# Editing a nanobody against hydroxymethylpyrimidine kinase

The target was hydroxymethylpyrimidine kinase from Pseudomonadota.

Target sequence: MAVKRVLVIAGSDPSGGAGIARDVATLAAIGVEAAPVITAITAQTHERFAGFEAVRPEMVRAQIDAALVSGGIGAVKIGMLATAEIAAQVSEALANCERLPVVLDPVLASSSGGTLLDEEGRQVLRERLLPRVFLLTPNLGETAILTGMPAAPTAAGAKAQAERLHALGCRRVLVKDGHGSGEQSSDLLYVEGEQSVAFSAPRRSGSARGTGCTLSSAIAGQLARGMALEDAIRAARAQVLARLQAVAP

Starting nanobody, numbered sequentially along its chain: QVQLAESGGGLVQAGGSLRLSCAASGRTSSIIAMGWFRQAPGKERDFVAGINFSSGSTYYADSVKGRFTITRDNYKNTLYLQMDSLKPEDTAVYYCKGVTQEPDVPGLVDVWGQGTLVTVSS

Backbone model:
């Protein structure tokens, strides 16, 4: 049986905690090869973000085109886009690949507060990428930025934000840690026209960089293997837990 | 479904030329990229050349760059491989591949032709 690949469109992170190297490692752990496309070169450690240099948009396009020619692509994972021009090239490269499921991790800002995608890029993401994606995986802050609505710590508020994302063309939204507090941590899947699904686990203390990258990449990997979405989310969540245990202080 | 048929293989002396053709039929509008691969006896199938339909960009293995040229005729739905300055190590079965989208199949699907033999004698 031929090994399916995931087209991974993301920035590099020299710490290995996030970015394209983390995505490749995540996919390898489930027997899925990556076709990596680098959008930006970042300078960061686990504790600090020093900056980035974006790859030329035409070179990002060339990487995607080459990967598609090589064949065997079963899904796409999009992380850091860096610029509006790169976001536009990604949208154009995938325009004729409508059967290819796209998981978008909307990387908009660093955890230290630095902007990773400016407002022009965020507008390209809303207008051109959201209507194309199979699954959007925002956290509460990213949901607030994309919708222009305040962060919503309640189920009703999270549903309203998901409905706004549906109106922007994104049929499937997995809101990470959608209730934001308490002893339980829940990721909430909203599919337009369907009842929402909660994926809950006891909240763990501490943190590890790249859990969003791991979750999104693992979902894309399981989709490339032909797994149904809810099962792909469950498997990806188990993989995130295993990583948290592996890097615990 | 997409079907691919290769032709143009044969016996040729080193230094000579051949042109391979790959005729695509069926749901040809579903093709997003095509390419050529080759398999020498006892070896794995190796990439030779490819073309992305959206951008028109072409790609070549290092071993054939400068000697082989991939082109397509959109009107005839035919992919060509012009092979110049042939060497004995180019001897292989050459396969056409299409990268396609099929109804009811998530992701991209690879479709292969049956292959055409190229023999380069010294």
């Amino acid at each position: 049986m031929a090994v399916k690949r995931v087209l991974v469109i993301a920035g590099s992170d020299p710490s290995g905690g996030a970015g394209i190297a983390r995505d490749v490692a995540t996919l390898a752990a489930i027997g899925v090869e990556a076709a990596p496309v680098i959008t930006a070169i970042t300078a960061q450690t686990h504790e600090r973000f020093a900056g980035f240099e974006a790859v030329r948009p035409e070179m990002v396009r060339a990487q995607i085109d080459a990967a598609l020619v090589s064949g065997g692509i079963g899904a796409v994972k999009i992380g850091m886009l860096a610029t509006a021009e790169i976001a536009a090239q990604v949208s154009e490269a995938l325009a004729n690949c409508e059967r290819l499921p796209v998981v978008l991790d909307p990387v908009l800002a660093s955890s230290s507060g630095g902007t990773l995608l400016d407002e022009e890029g965020r507008q390209v993401l809303r207008e051109r990428l959201l209507p194309r994606v199979f699954l959007l995986t925002p956290n509460l802050g990213e949901t607030a930025i994309l919708t222009g609505m305040p962060a919503a710590p309640t189920a009703a508020g999270a549903k309203a934000q998901a409905e706004r994302l549906h109106a922007l063309g994104c049929r499937r939204v997995l809101v990470k840690d959608g209730h934001g507090s308490g002893e339980q941590s829940s990721d909430l899947l909203y599919v337009e026209g369907e009842q929402s699904v909660a994926f809950s686990a006891p909240r763990r203390s501490g943190s590890a960089r790249g859990t969003g990258c791991t979750l999104s990449s693992a979902i894309a990997g399981q989709l490339a293997r032909g797994m149904a979405l809810e099962d792909a989310i469950r498997a990806a969540r188990a993989q995130v837990l295993a990583r948290l245990q592996a890097v615990a202080p | 479904q997409v079907q691919l048929a290769e032709s143009g293989g044969g016996l040729v002396q080193a230094g000579g030329s051949l042109r391979l053709s790959c005729a695509a039929s069926g749901r040809t509008s579903s093709i997003i990229a095509m390419g050529w691969f080759r398999q020498a006896p006892g070896k794995e199938r190796d990439f030779v050349a490819g073309i992305n339909f959206s951008s028109g960009s072409t790609y070549y293995a290092d071993s054939v760059k400068g000697r082989f040229t991939i082109t397509r005729d959109n009107y005839k739905n035919t992919l060509y491989l012009q092979m110049d300055s042939l060497k004995p190590e180019d001897t292989a079965v050459y396969y056409c591949k299409g990268v396609t989208q099929e109804p009811d199949v998530p992701g991209l699907v690879d479709v292969w032709g049956q292959g055409t033999l190229v023999t380069v004698s010294s």

All structures and effects on binding described here are computed estimates, presumably reasonable but not measured.

## 1. G107L and D110S

In the G107L/D110S variant, the predicted interaction with the target was greatly weakened. In the starting binder's CDR3, G107 formed a main-chain hydrogen bond with the backbone of target R99, while D110 lay against target G71 and bonded to the backbone of G72. The variant could not be placed reliably on the target, so its contacts were unknown. Leucine may have crowded the closely apposed backbones, or serine may have been too short to replace aspartate. The starting design remained the running best.

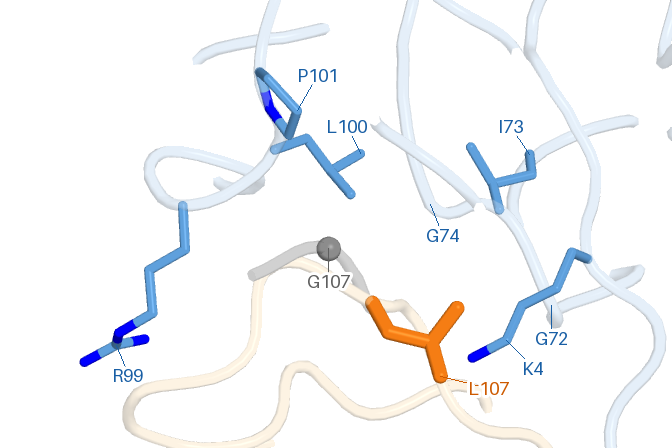
G107L is shown near target I73, G74 and R99, with the old residue in gray, the new side chain in orange and target residues in blue. The close-ups each come from a single predicted structure, whose polar contacts are dashed; the text counts only contacts that most of the models share.

## 2. I51G and G107A

Modeling suggested that, with I51G and G107A, the binder lost affinity for the target. Position 51 in CDR2 only grazed target V69, before and after. A107 met target G74, but the backbone bond to target R99 was gone. New contacts elsewhere did not compensate: binder I32 touched target N96, and binder N52 and Y59 hydrogen-bonded to target D65 and the A62 backbone, respectively. Even a methyl group at 107 may have disturbed the fit, although glycine at 51 could also have loosened CDR2. Neither edit was kept.

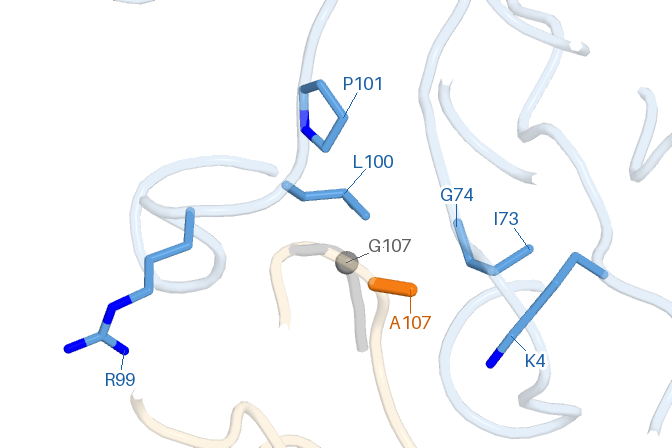
G107A is shown with target G74, R99 and their neighbors.

## 3. N52V and S57N

In the N52V/S57N variant, predicted recognition of the target was better. Both CDR2 positions faced the target helix bearing D65 and V69. Binder N52 had rested against D65, and valine extended that contact to V69. Binder S57 had scarcely reached D65, whereas the longer asparagine hydrogen-bonded to it. Nearby, binder Y59 lost its contact with V69 and gained a bond to the backbone of target A62.

An amide donor suits a carboxylate and a valine suits a nonpolar neighbor, so either edit could have helped. This variant became the running best.

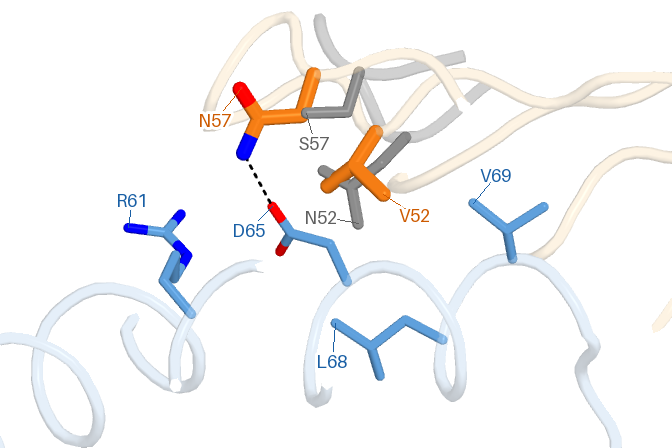
N52V and S57N are shown beside target R61, D65, L68 and V69.

## 4. V105I and P106L

In the V105I/P106L variant, the modeled interaction was strengthened. In CDR3, V105 had only brushed target K4 and R99, while I105 bonded to R99 through its backbone. P106 had made a backbone hydrogen bond to target K4; L106 instead settled against target P101 and F134. Covering these nonpolar loop residues with leucine was a plausible source of the gain, though this variant alone could not separate the edits. Both were carried into the running best.

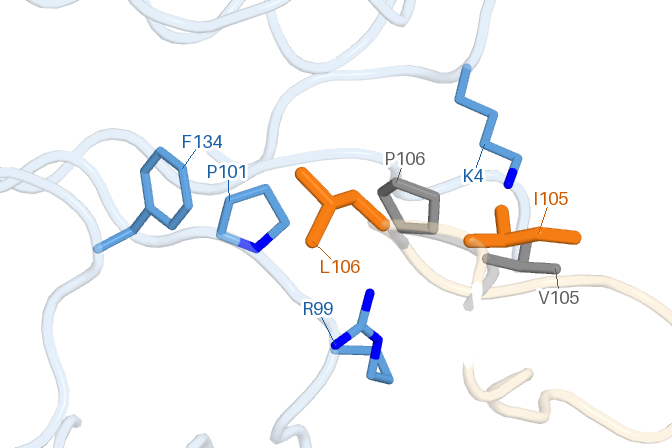
V105I and P106L are shown with target K4, R99, P101 and F134.

## 5. G107L

Modeling suggested that, upon G107L alone, the binder lost much of its affinity. Glycine had maintained the backbone-to-backbone bond with target R99, and with leucine no dependable binding arrangement emerged. This edit was therefore damaging even without D110S. The likely reason was that the loop needed glycine's small size or unusual backbone freedom to approach the target. The running best kept G107.

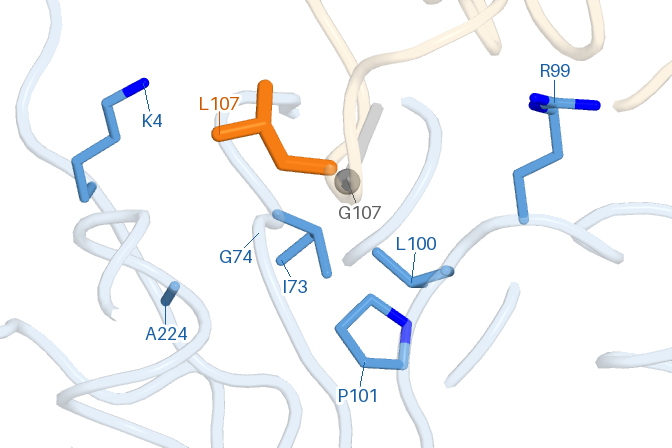
G107L is shown amid target K4, I73, G74, R99, L100 and P101.

## 6. V52N and E102W

In the V52N/E102W variant, computed recognition was much poorer. Binder residue 52 still lay against target D65, and residue 102 in CDR3 kept its backbone bond to target R99. Binder L106 even gained contact with R99, so the contacts did not explain the loss. Replacing an acidic side chain near an arginine with a bulky indole might have cost electrostatic attraction or strained the loop. Both edits were discarded.

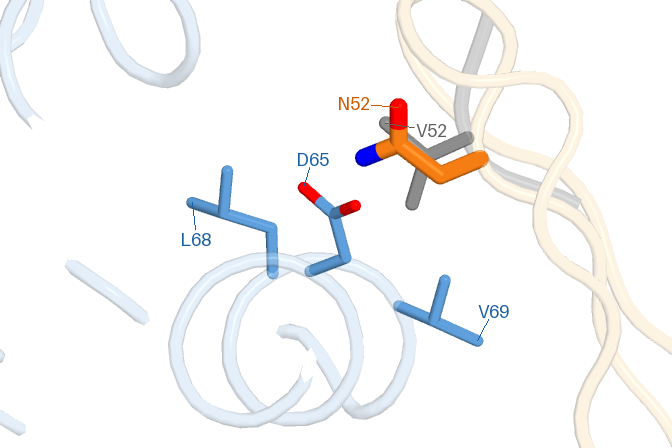
V52N is shown next to target D65, L68 and V69.

## 7. I105V

In the I105V variant, the predicted interaction was essentially preserved. Valine made the same bond to target R99 as isoleucine, using main-chain atoms common to both. Because this edit undid half of variant 4 at little cost, it pointed to P106L as the main source of that gain. The running best retained I105.

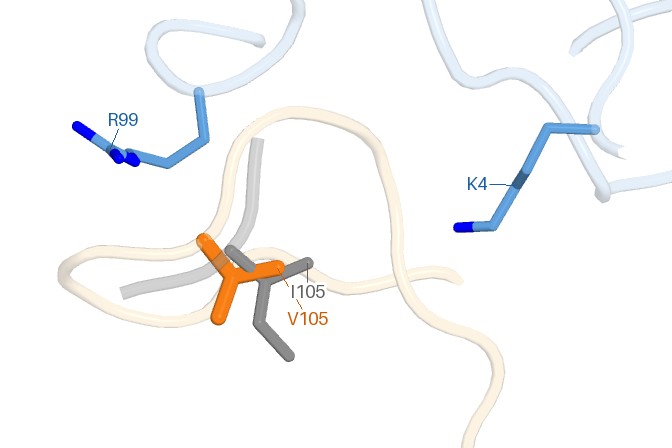
I105V is shown with target K4 and R99.

## 8. I105F

Modeling suggested that, upon I105F, the binder lost affinity. Phenylalanine kept the backbone bond to target R99 and added contact with target K4, while binder L106 also reached R99. These added contacts gave no clear reason for the decline. Since valine and isoleucine had performed alike, the loop may have favored a compact, β-branched residue over an aromatic ring. The edit was not kept.

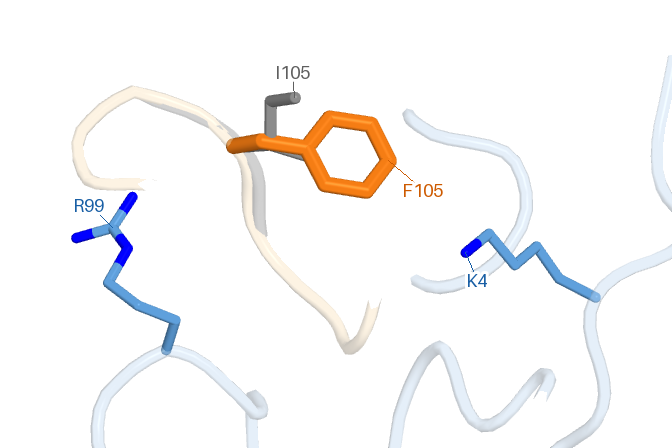
I105F is shown alongside target K4 and R99.

## 9. V52N

In the V52N variant, modeled recognition was poorer. Both side chains lay against target D65, so the difference was not apparent from the contacts; valine may simply have been easier to bury than a polar amide. The result supported a contribution from N52V in variant 3. The loss was also smaller than in variant 6, suggesting that E102W had done additional harm there. The running best kept V52.

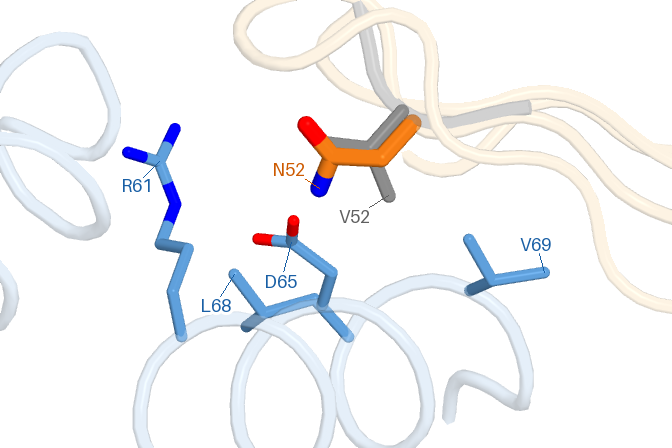
V52N is shown facing target R61, D65, L68 and V69.

## 10. G50A and L106I

In the G50A/L106I variant, the computed interaction stayed about as strong. In CDR2, alanine turned a marginal approach to target V69 into direct contact. At binder position 106, isoleucine still met target P101 but lost F134 and gained a backbone bond to target K4.

Elsewhere, binder I32 reached target L68, while binder A33 lost contact with V69. Binder S55 gave up its hydrogen bond to target D65, and binder Y59 switched its bond from the target A62 backbone to D65. The gains and losses appeared to balance, and the running best was unchanged.

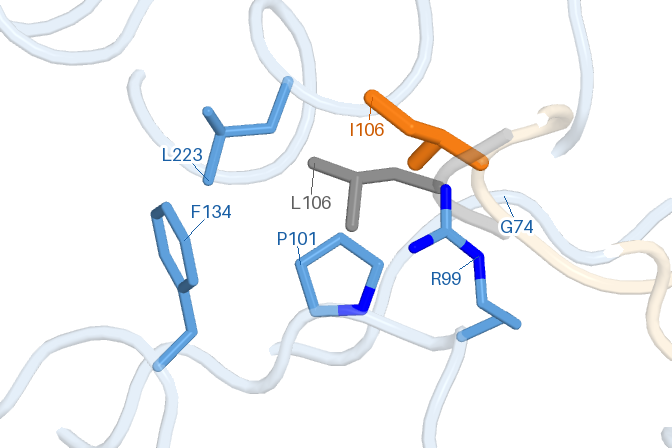
L106I is shown near target R99, P101 and F134.

## 11. L106F

Modeling suggested that, upon L106F, the binder retained roughly the same affinity. Phenylalanine covered target P101 and F134, as leucine had, and also touched R99. The site evidently had room for a larger hydrophobic group, but leucine may already have supplied most of the benefit. L106 stayed in the running best.

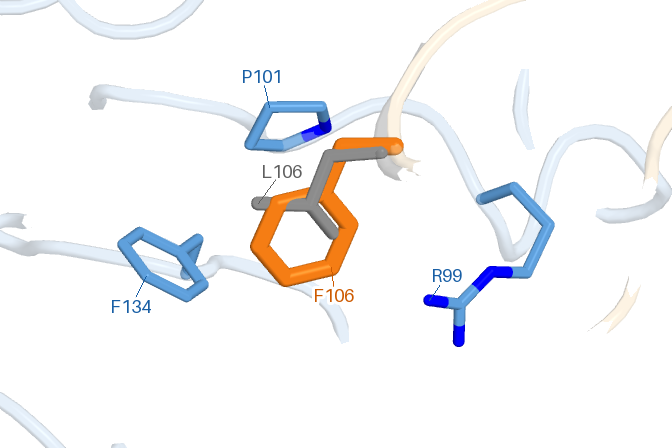
L106F is shown with target R99, P101 and F134.

## 12. L108F and V109A

In the L108F/V109A variant, predicted recognition was far poorer. Binder L108 had nestled against target L100 while its main chain bonded to target K4 and the backbone of I73. Binder V109 had only skimmed K4. No trustworthy complex was obtained after the edits. A ring too bulky for the leucine site could have displaced those backbone bonds, although V109A might also have altered the support for CDR3. Neither edit was adopted.

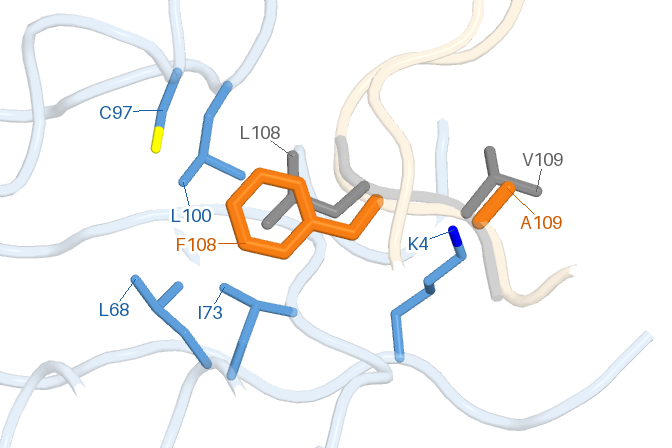
L108F and V109A are shown with target K4, L68, I73, C97 and L100.

## 13. I51V and S55T

In the I51V/S55T variant, the modeled interaction was weakened. Binder residue 51 remained at the edge of contact with target V69, and threonine at 55 preserved serine's hydrogen bond to target D65. The contacts left the loss unexplained. Subtle changes in the shape of CDR2 were possible from either substitution, and both were dropped.

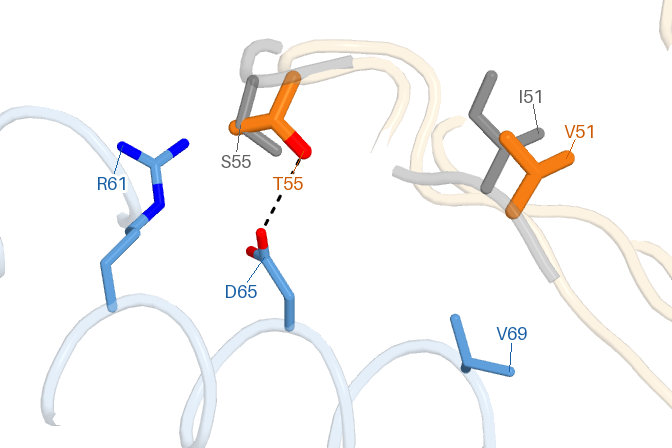
I51V and S55T are shown near target R61, D65 and V69.

## 14. Y59M

Modeling suggested that, upon Y59M, the binder gained affinity. This CDR2 tyrosine had lain across target D65 and A66 and hydrogen-bonded to the backbone of A62. Methionine gave up the bond, kept the other contacts and reached target V69. Its flexible, nonpolar chain probably followed the helix surface well enough to outweigh the lost hydrogen bond. Y59M joined the running best.

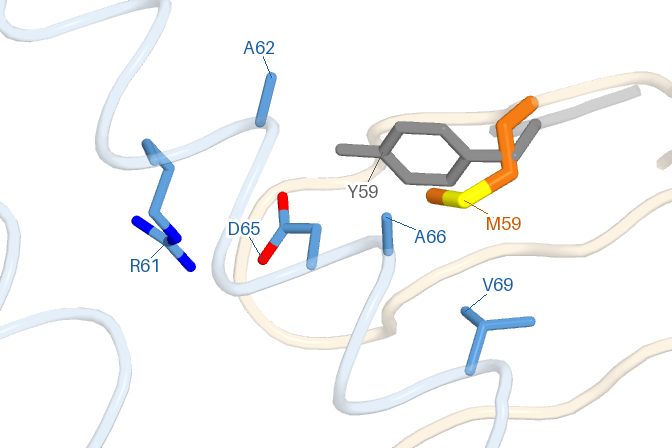
Y59M is shown against target R61, A62, D65, A66 and V69.

## 15. P103E and L106P

In the P103E/L106P variant, computed recognition was poorer. Binder position 103 kept its backbone bond to target R99. L106, which in the running best now lay against target R99 and P101, gave way to a proline that hardly reached R99. The loss of this packing agreed with the earlier evidence for leucine, though removing proline at 103 might also have made CDR3 less rigid. The running best was unchanged.

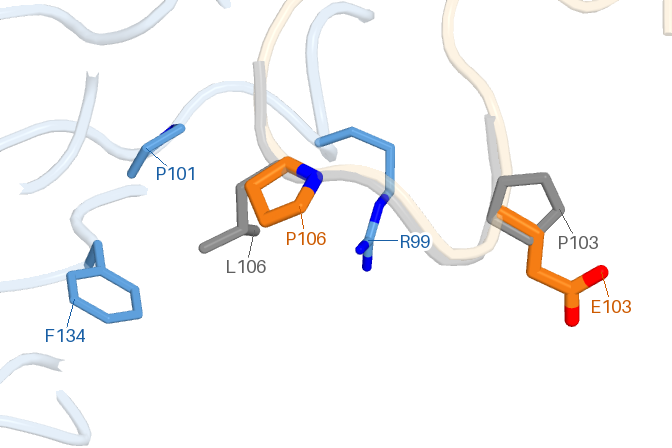
P103E and L106P are shown with target R99, P101 and F134.

## 16. G50V and P103T

In the G50V/P103T variant, the predicted interaction was greatly weakened. T103 preserved the backbone bond to target R99. V50 pressed against target V69, which glycine had only approached, but binder A33, F47 and M59 all lost their contacts with that residue. Valine may have propped apart a well-fitted hydrophobic cluster, much as the smaller alanine in variant 10 had coincided with A33 losing contact. An effect of P103T could not be excluded, and neither edit was kept.

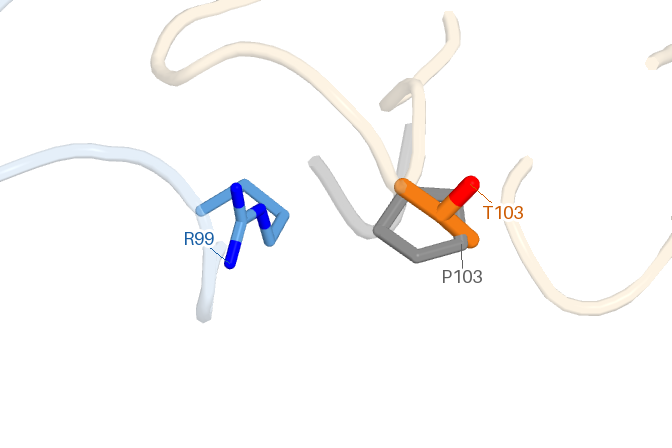
P103T is shown beside target R99.

## The final design and what the target favored

The best design overall was variant 14, carrying N52V, S57N, Y59M, V105I and P106L. It was predicted to bind far better than the starting nanobody, and its interface was modeled with confidence.

Final sequence: QVQLAESGGGLVQAGGSLRLSCAASGRTSSIIAMGWFRQAPGKERDFVAGIVFSSGNTMYADSVKGRFTITRDNYKNTLYLQMDSLKPEDTAVYYCKGVTQEPDILGLVDVWGQGTLVTVSS

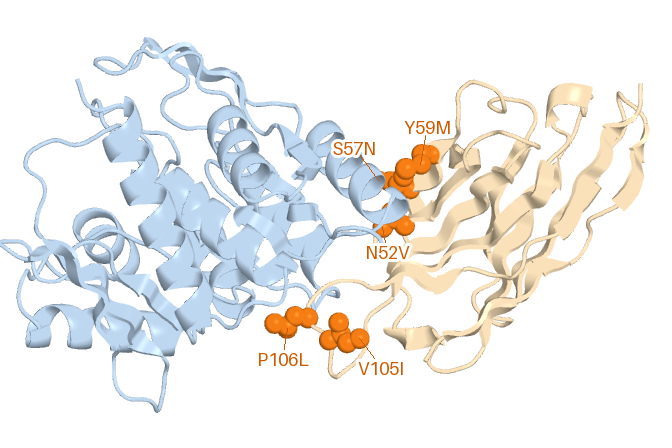
The whole final complex is shown with the target in pale blue, the binder in pale orange and the side chains that differ from the start as orange spheres.

Along the target helix, the predictions favored polar partners for the charged residues: binder S54 for target R61, and binder S55 and N57 for target D65. Valine was preferred to asparagine at binder position 52, and methionine to tyrosine at 59. M59 joined CDR1 A33 and framework F47 in a nonpolar cluster around target V69, with glycine, or perhaps alanine, leaving room at binder position 50.

At the target loops, modeled recognition relied largely on backbone atoms. Binder K97, Q101 and D110 bonded to the target main chain at V69 and S70, around N96–R99, and at G72, respectively. The binder's own backbone engaged target R99 from positions 102, 103, 105 and 107, and target K4 and I73 from 108. Here the predictions favored isoleucine or valine at 105, a substantial hydrophobic side chain such as leucine or phenylalanine at 106, glycine at 107 and probably leucine at 108.

The clearest predicted liability was bulk at binder position 107, followed by phenylalanine at 105 and asparagine at 52. Valine at 50, tryptophan at 102, proline at 106 and phenylalanine at 108 also appeared best avoided, though each was judged from paired edits. Added contacts did not reliably improve predicted binding, and preserving the close approach of CDR3 and the cluster around target V69 seemed to matter more.